Substitutions in a minibinder designed against Gracilibacillus PhnB

The target was the PhnB protein from Gracilibacillus.

Target sequence: MPVNPYLMLNGNAREVIEFYEKAFQTEPAEIMTYGDIPGPENETPEEMKSLVVHGRIFIDGTPIMFSDVTPDMEYKEGNNVNLTVVSDNVELLKNAYKILQEDGKLEMEMQKTFWSENYAKLTDKFGIHWQLSSE

Starting minibinder sequence: MSLLEKTKVFLKLVEKMQEDGTKNARVVFKEDPDVKRLVEEIINDLENKNNAGTIKFARLFVRVMTEDGGPPNAKLFLKYFSLSLKELIKSLQ

Backbone model:
């Protein structure tokens, strides 16, 4: 039974999803927002309509899920969890490295290590911590 | 069962999930294995009736119950989902 990432975001989940679609060359996610509720009895406040209820992409076969926090929830970025992509698809990793570093912080530039021919560590512009490692 | 009858049955289930507060929705699915089939039948019936928003919510419900982690505000999700089902019932009467 796999452990899959579920990212909680602060109102920008659609932007984050689209960024990762580009970085990891995924199929477009199906994104549900609070504004997608049908009918005249939709009581969704205007300020919530763009917030993401749920979105999902697949990175090299692994599902990654997303939501926006709602106004009654607290949001805080941490630094102690990393998303690590281990893949034999070197071209995927290199494209992700190029895109994810835009306006982010490189902690280790893509380089050879004793465990990987292509390893990088970075924090992207949305505060998500990544490791990219070729098999 | 008709689409109206199926939707009424499903609405009662969602309302029960809202009332229980502490019950895991995946546990409810395991206790009644016909719930997934009921939702899938509703989705199939709706694809011929152009109810895109309700179909979106029904598909998300099935995905969350079977595959994904749930939305963080489960009460709000269930509230909006029950409103979608009530709107559908109205349109079928």
């Amino acid at each position: 039974m796999p452990v899959n990432p579920y990212l909680m975001l602060n109102g920008n989940a659609r932007e984050v999803i689209e960024f990762y679609e580009k970085a990891f060359q995924t199929e477009p996610a199906e994104i549900m927002t609070y504004g997608d509720i049908p009918g005249p009895e939709n009581e969704t406040p205007e300020e919530m309509k763009s917030l993401v209820v749920h979105g999902r992409i697949f990175i090299d076969g692994t599902p990654i899920m997303f939501s926006d926090v709602t106004p009654d929830m607290e949001y805080k970025e941490g630094n102690n969890v990393n998303l690590t992509v281990v893949s034999d698809n070197v071209e995927l990793l290199k494209n992700a490295y190029k895109i994810l570093q835009e306006d982010g912080k490189l902690e280790m530039e893509m380089q050879k290590t004793f465990w990987s021919e292509n390893y990088a560590k970075l924090t992207d512009k949305f505060g998500i911590h990544w490791q990219l490692s070729s098999e | 069962m008709s689409l109206l009858e199926k939707t009424k049955v499903f609405l009662k289930l969602v309302e029960k999930m809202q009332e229980d507060g502490t019950k895991n929705a995946r546990v409810v699915f395991k206790e009644d294995p016909d719930v997934k089939r009921l939702v899938e039948e509703i989705i199939n019936d709706l694809e011929n009736k152009n109810n895109a928003g309700t179909i979106k919510f029904a598909r998300l419900f099935v995905r969350v119950m079977t595959e994904d982690g749930g939305p963080p505000n489960a009460k709000l999700f269930l509230k909006y989902f029950s409103l979608s089902l009530k709107e559908l019932i109205k349109s079928l009467q």

All structures and binding outcomes described here were computational predictions, and none was measured experimentally.

Variant 1, p.Gly53Trp, was about as likely to bind, by the model, as the starting design, which remained the baseline. In binder helix 4, Gly53 had only grazed target Asp36 and Pro38. The much larger tryptophan rested against Pro38, but that contact brought no evident advantage.

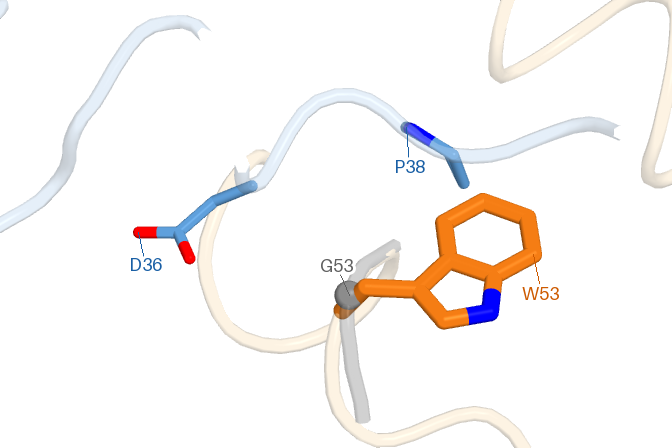
Substitution p.Gly53Trp with target Asp36 and Pro38, showing the old side chain in gray, the new one in orange and target residues in blue. The close-ups each come from a single predicted structure, whose polar contacts are dashed; the text counts only contacts that most of the models share.

Variant 2, p.Leu83Glu/p.Glu87His/p.Lys90Arg, left the modelled likelihood of binding essentially unchanged and was not kept. In binder helix 5, Glu83 brought a negative charge near the similarly charged target Glu43. His87 touched target Gly39, whereas the glutamate had also reached Pro40, and neither residue at binder position 90 made a lasting contact.

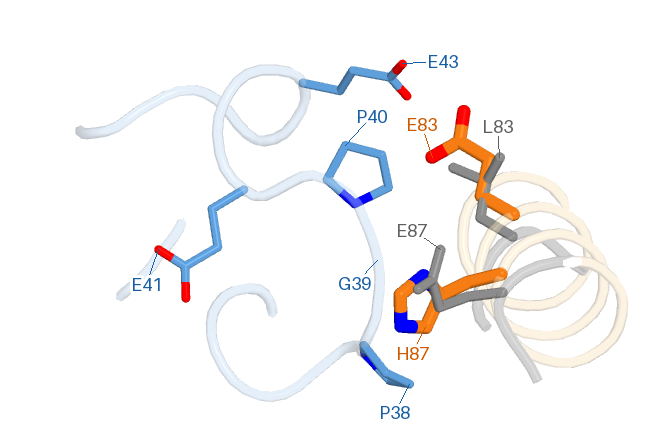
Substitutions p.Leu83Glu/p.Glu87His with target Pro38, Gly39, Pro40, Glu41 and Glu43.

Variant 3, p.Thr54Ile/p.Lys56Leu/p.Glu67Trp, was predicted to be less likely to bind and was discarded. In baseline helix 4, Thr54 had skimmed target Pro38, and Glu67 had formed a salt bridge with target Arg56. Binder Lys56 had paired with target Asp36, lain against Met32 and hydrogen-bonded to the Ile31 backbone. Replacing both charges with hydrophobic groups may have been costly, but the variant could not be placed reliably on the target, so its contacts were unknown.

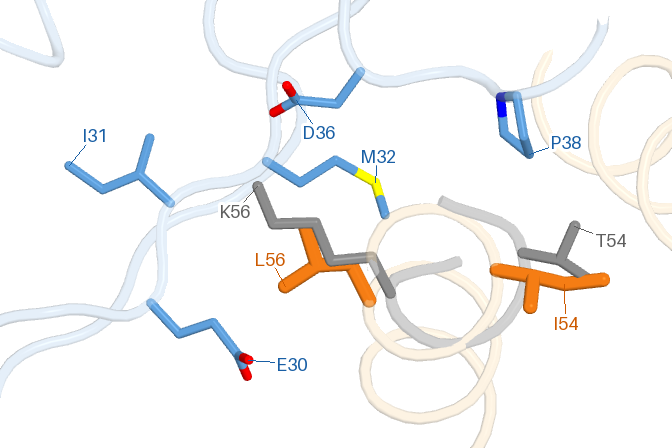
Substitutions p.Thr54Ile/p.Lys56Leu with target Glu30, Ile31, Met32, Asp36 and Pro38.

Variant 4, p.Gly53Lys/p.Arg63Tyr/p.Asn73Lys, was less likely to bind according to the model, and the baseline stood. Binder Arg63 had formed a salt bridge with target Glu30, while Asn73, in the loop preceding helix 5, had hydrogen-bonded to target Thr70 and Asp72. Disruption of these polar pairings was a plausible cause, although no dependable binding geometry emerged and no substitution could be singled out.

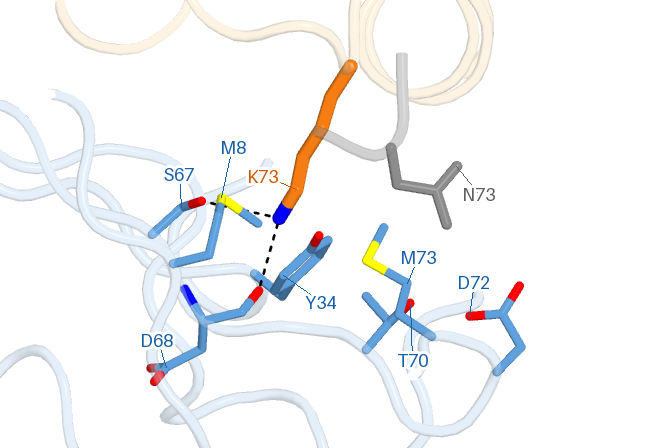
Substitution p.Asn73Lys with nearby target residues, including Thr70, Asp72 and Met73.

Variant 5, p.Thr54Phe/p.Pro72Met/p.Glu87Lys, was more likely to bind, by the model, and became the baseline. Binder Phe54 settled against target Pro38, which threonine had scarcely reached. In the binder loop, Met72 contacted target Tyr6, Met8 and Ser67, where proline had contacted Met8, Ser67 and Met73. The charge reversal at binder position 87 exchanged packing against target Gly39 and Pro40 for a salt bridge with Glu43. Both the nonpolar packing and the complementary charge could have helped, but their contributions were not separated.

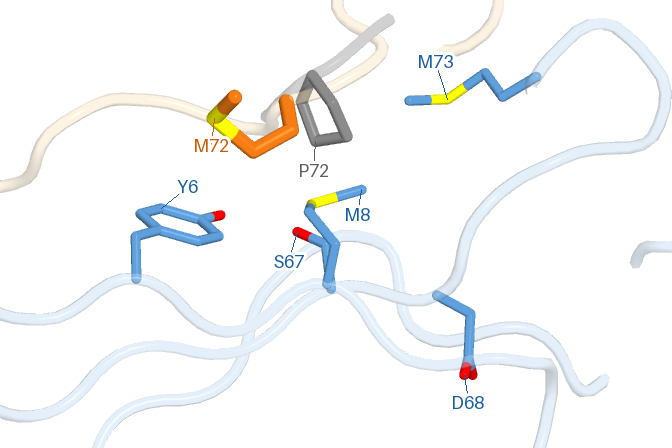
Substitution p.Pro72Met with target Tyr6, Met8, Ser67, Asp68 and Met73.

Variant 6, p.Ser91Glu, raised the predicted likelihood of binding and was carried forward. Neither side chain at this helix 5 position engaged the target consistently, so the effect was presumably indirect. Binder Tyr80 gained packing with target Pro40 and a hydrogen bond to Thr44, while binder Phe54 and Phe57 lost contact with target Pro38.

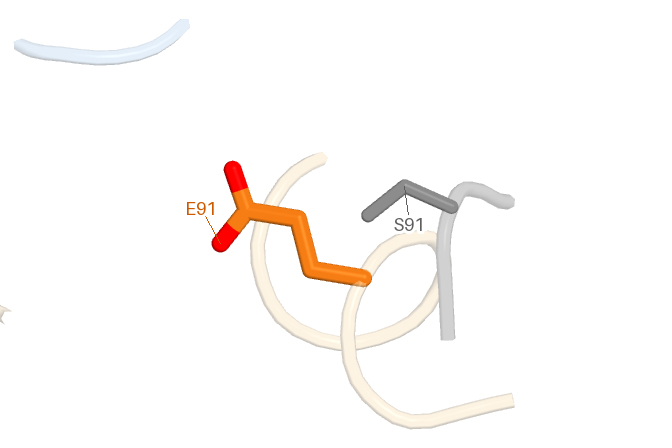
Substitution p.Ser91Glu, with no target residue near enough to be drawn.

Variant 7, p.Ser82Arg/p.Leu83Lys, came out less likely to bind in the model and was set aside. Binder position 82 had no stable target partner before or after. Leu83 had lain against target Pro40, whereas lysine formed a salt bridge with target Glu43, and the hydrogen bond from binder Tyr80 to target Thr44 disappeared. In this setting, the new charge pair apparently did not compensate for the losses.

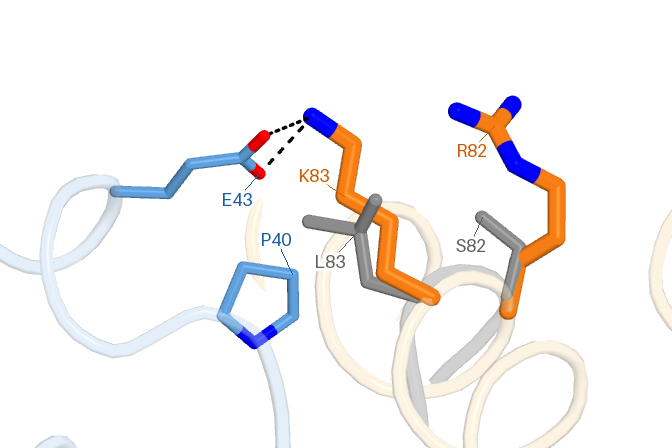
Substitutions p.Ser82Arg/p.Leu83Lys with target Pro40 and Glu43.

Variant 8, p.Met72Pro/p.Leu83Lys, was far less likely to bind, by the model, and was not retained. The restored binder Pro72 kept contact with target Tyr6, Met8 and Ser67 but not Met73, and Lys83 again traded target Pro40 for Glu43. A backbone hydrogen bond from binder Gly70 to target Tyr6 was lost, as was packing between binder Leu76 and target Tyr34. These losses suggested a poorer fit around the binder loop in this sequence background.

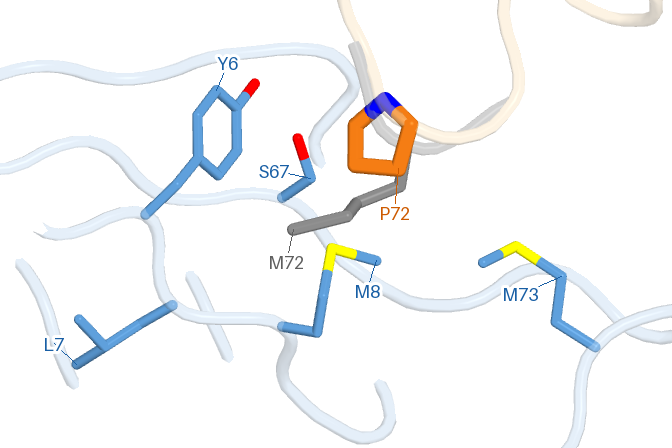
Substitution p.Met72Pro with target Tyr6, Leu7, Met8, Ser67 and Met73.

Variant 9, p.Gly21Glu/p.Glu47Asn/p.Met72Pro, lowered the computed likelihood of binding, leaving the baseline in place. Binder loop positions 21 and 47 made no persistent target contact, and Pro72 retained only target Met8 among the methionine's partners. Binder Lys56 also lost its contacts with target Glu30, Ile31 and Met32. Sparser packing may have contributed, although effects of the other two substitutions could not be excluded.

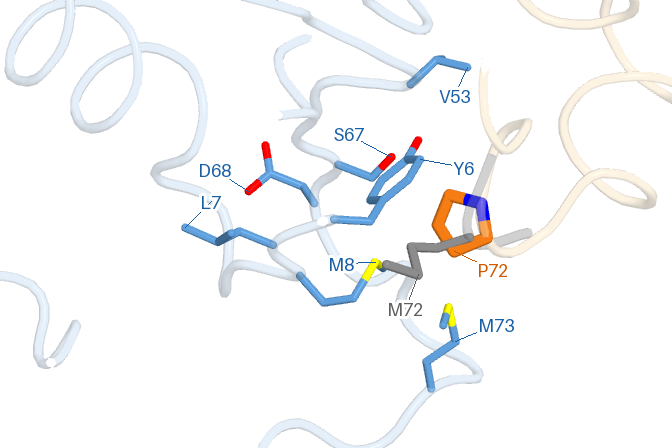
Substitution p.Met72Pro with surrounding target residues, including Tyr6, Met8, Ser67 and Met73.

Variant 10, p.Asn24Asp/p.Glu47Asn/p.Leu83Lys, was modelled as less likely to bind and was dropped. Neither substituted loop residue held a target contact, and Lys83 once more paired with target Glu43 in place of leucine's packing against Pro40. Along binder helix 4, Phe54 and Phe57 regained target Pro38, while Lys56 lost target Glu30 and Met32, and Leu60 lost target His54. These mixed changes pointed to no single cause.

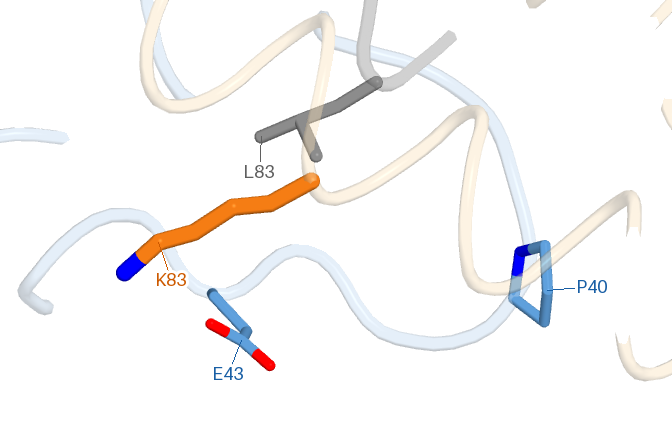
Substitution p.Leu83Lys with target Pro40 and Glu43.

Variant 11, p.Leu46Lys/p.Met72Pro/p.Leu83Lys, was more likely to bind according to the model and replaced the baseline. The binder shifted on the target, with Pro72 against target Tyr6 and Met8 and Lys83 paired with target Glu43. Binder Phe57 gained target Asp36 and Pro38, and Leu60 gained target Glu30, while Lys56 let go of target Glu30, Ile31 and Met32. This sequence differed from variant 8 only by p.Leu46Lys, which therefore accounted for their opposite outcomes. Because loop position 46 had no steady target partner as either residue, lysine probably acted indirectly, perhaps by favoring an arrangement that accommodated Pro72 and Lys83.

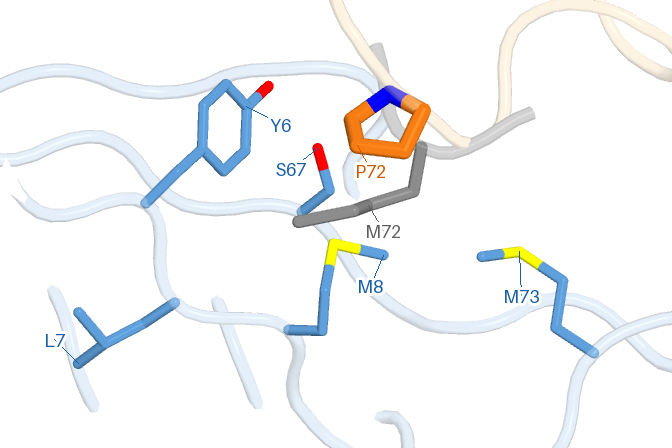
Substitution p.Met72Pro beside target Tyr6, Leu7, Met8, Ser67 and Met73.

Variant 12, p.Ser84Trp/p.Leu88Phe/p.Glu91Val, made binding far less likely in the model and was rejected. In binder helix 5, Trp84 preserved serine's hydrogen bond to the target Pro38 backbone and added packing against Ile37, Pro38 and Glu41. However, Phe88 and Val91 both lost their predecessors' contact with target Pro40, and binder Asn73 lost hydrogen bonds to target Tyr34, Val52 and Asp68. The added bulk may have kept the helix from seating against this target loop.

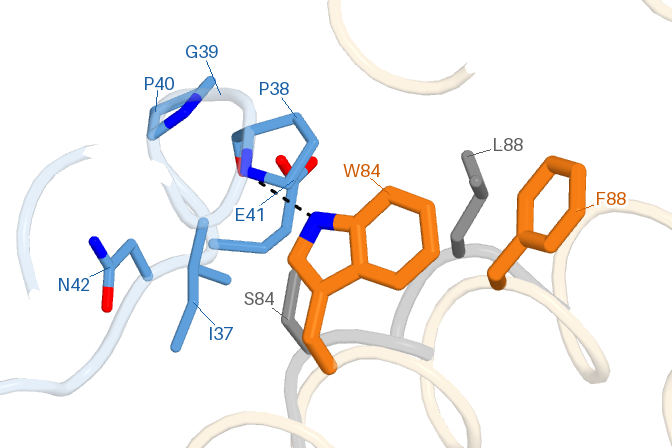
Substitutions p.Ser84Trp/p.Leu88Phe with target residues Ile37 through Asn42.

Variant 13, p.Lys6Met/p.Asp20Lys, was predicted to be more likely to bind and was adopted as the baseline. Both positions lay in binder helix 1 and lacked stable target contacts throughout. Elsewhere, binder Asp68 gained packing and a hydrogen bond with target His54, and Arg63 came against target Arg56, while Asn73 lost hydrogen bonds to target Tyr34 and Val52. The contacts did not reveal how either substitution might have helped.

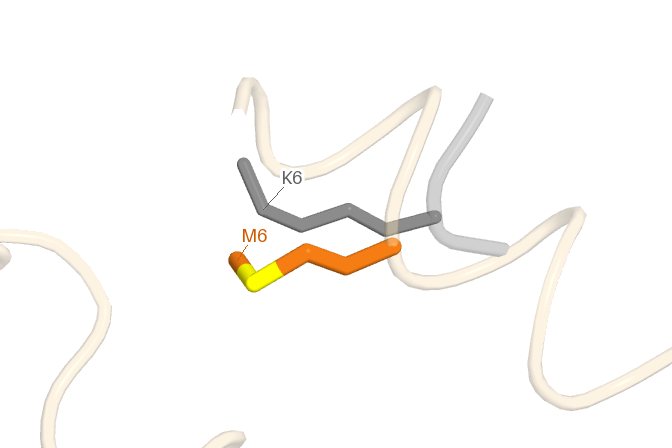
Substitution p.Lys6Met, with no target residue within drawing range.

Variant 14, p.Phe54Tyr/p.Val64Gln/p.Pro72Tyr, was far less likely to bind, by the model, and was not carried forward. Binder Tyr54 and Gln64 maintained the existing contacts with target Pro38 and His54, respectively. Tyr72, however, lost the proline's packing against target Tyr6 and Met8, and neighboring Asn73 lost its hydrogen bond to target Asp72. A poor fit of the aromatic ring in the loop was a reasonable inference, though that substitution was not tested alone.

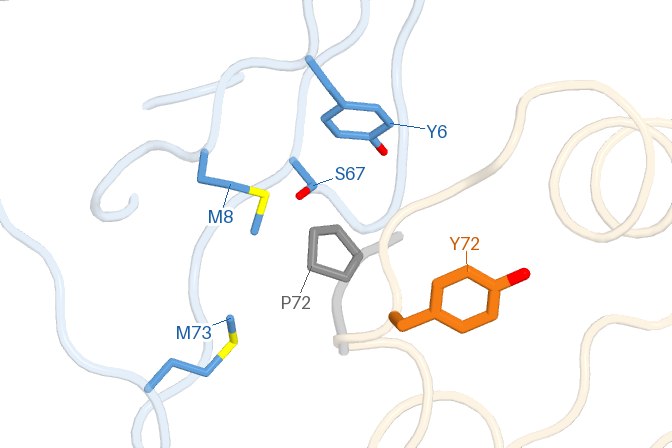
Substitution p.Pro72Tyr with target Tyr6, Met8, Ser67 and Met73.

Variant 15, p.Phe57Trp, reduced the modelled likelihood of binding, so phenylalanine was kept. From binder helix 4, Phe57 had nestled among target Met32, Asp36, Ile37 and Pro38. Tryptophan added a hydrogen bond to the Asp36 backbone but lost Ile37, suggesting that the smaller ring's hydrophobic fit mattered more than an extra polar contact.

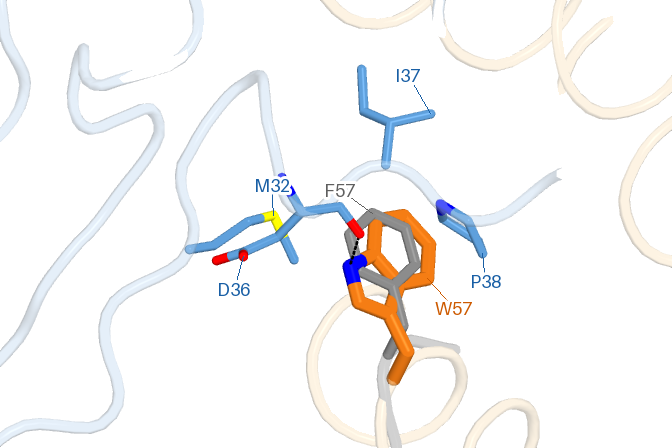
Substitution p.Phe57Trp with target Met32, Asp36, Ile37 and Pro38.

Variant 16, p.Thr7Ser, was about as likely to bind as the baseline in the model and was not adopted. This conservative change removed a methyl group from binder helix 1, at a position where neither residue maintained contact with the target.

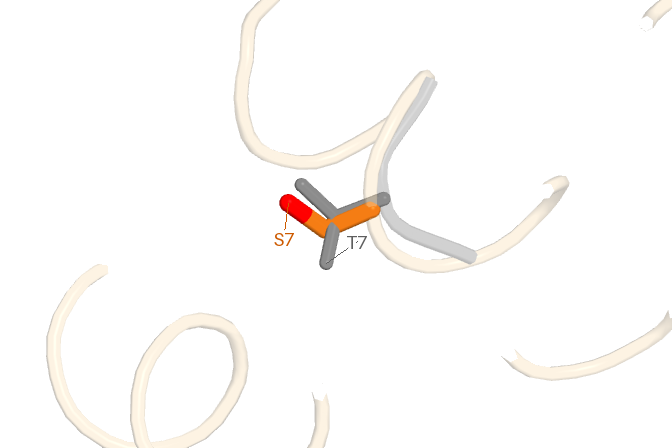
Substitution p.Thr7Ser, with no target residue close enough to appear.

The best design overall was variant 13, which carried p.Lys6Met/p.Asp20Lys/p.Leu46Lys/p.Thr54Phe/p.Leu83Lys/p.Glu87Lys/p.Ser91Glu. By the model, it was far more likely to bind than the starting design, and its interface was predicted with confidence.

Final minibinder sequence: MSLLEMTKVFLKLVEKMQEKGTKNARVVFKEDPDVKRLVEEIINDKENKNNAGFIKFARLFVRVMTEDGGPPNAKLFLKYFSKSLKKLIKELQ

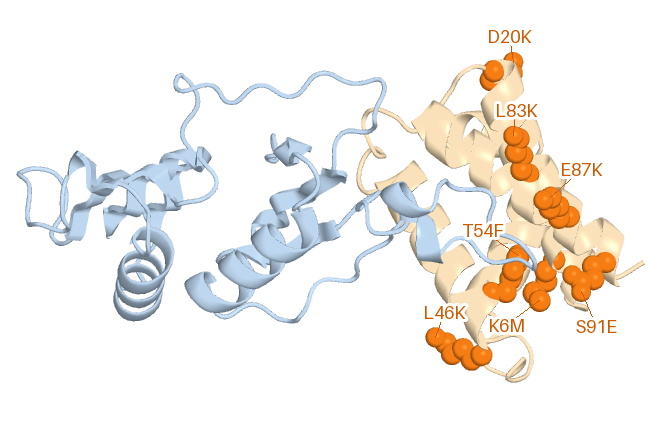
The whole final complex, with the target in pale blue, the binder in pale orange and side chains that differ from the start as orange spheres.

Taken together, the predictions favored a binder that presented hydrophobic side chains from helices 4 and 5 to the target stretch from Met32 to Pro40. Binder Phe54, Phe57 and Phe81 gathered around target Pro38, Leu60 and Phe77 covered target Met32, and Leu88 and Glu91 met target Pro40. Complementary charges accompanied this packing: binder Arg63 paired with target Glu30, binder Asp68 with target Arg56, and binder Lys83 and Lys87 with target Glu43, with Lys87 also reaching Glu41. In the binder loop, the favored designs had proline or methionine at position 72 against target Tyr6 and Met8, and asparagine at position 73 to hydrogen-bond with target Thr70 and Asp72. Introducing Lys83 or restoring Pro72 was favorable only in the variant that combined both with Lys46, so residues outside the interface also mattered.

The predictions disfavored tryptophan at binder position 57. On the less specific evidence of combined substitutions, they also argued against tyrosine at 72, bulky aromatics at 84 and 88, and replacing the polar residues at 56, 63, 67 or 73 while these held salt bridges or hydrogen bonds to the target.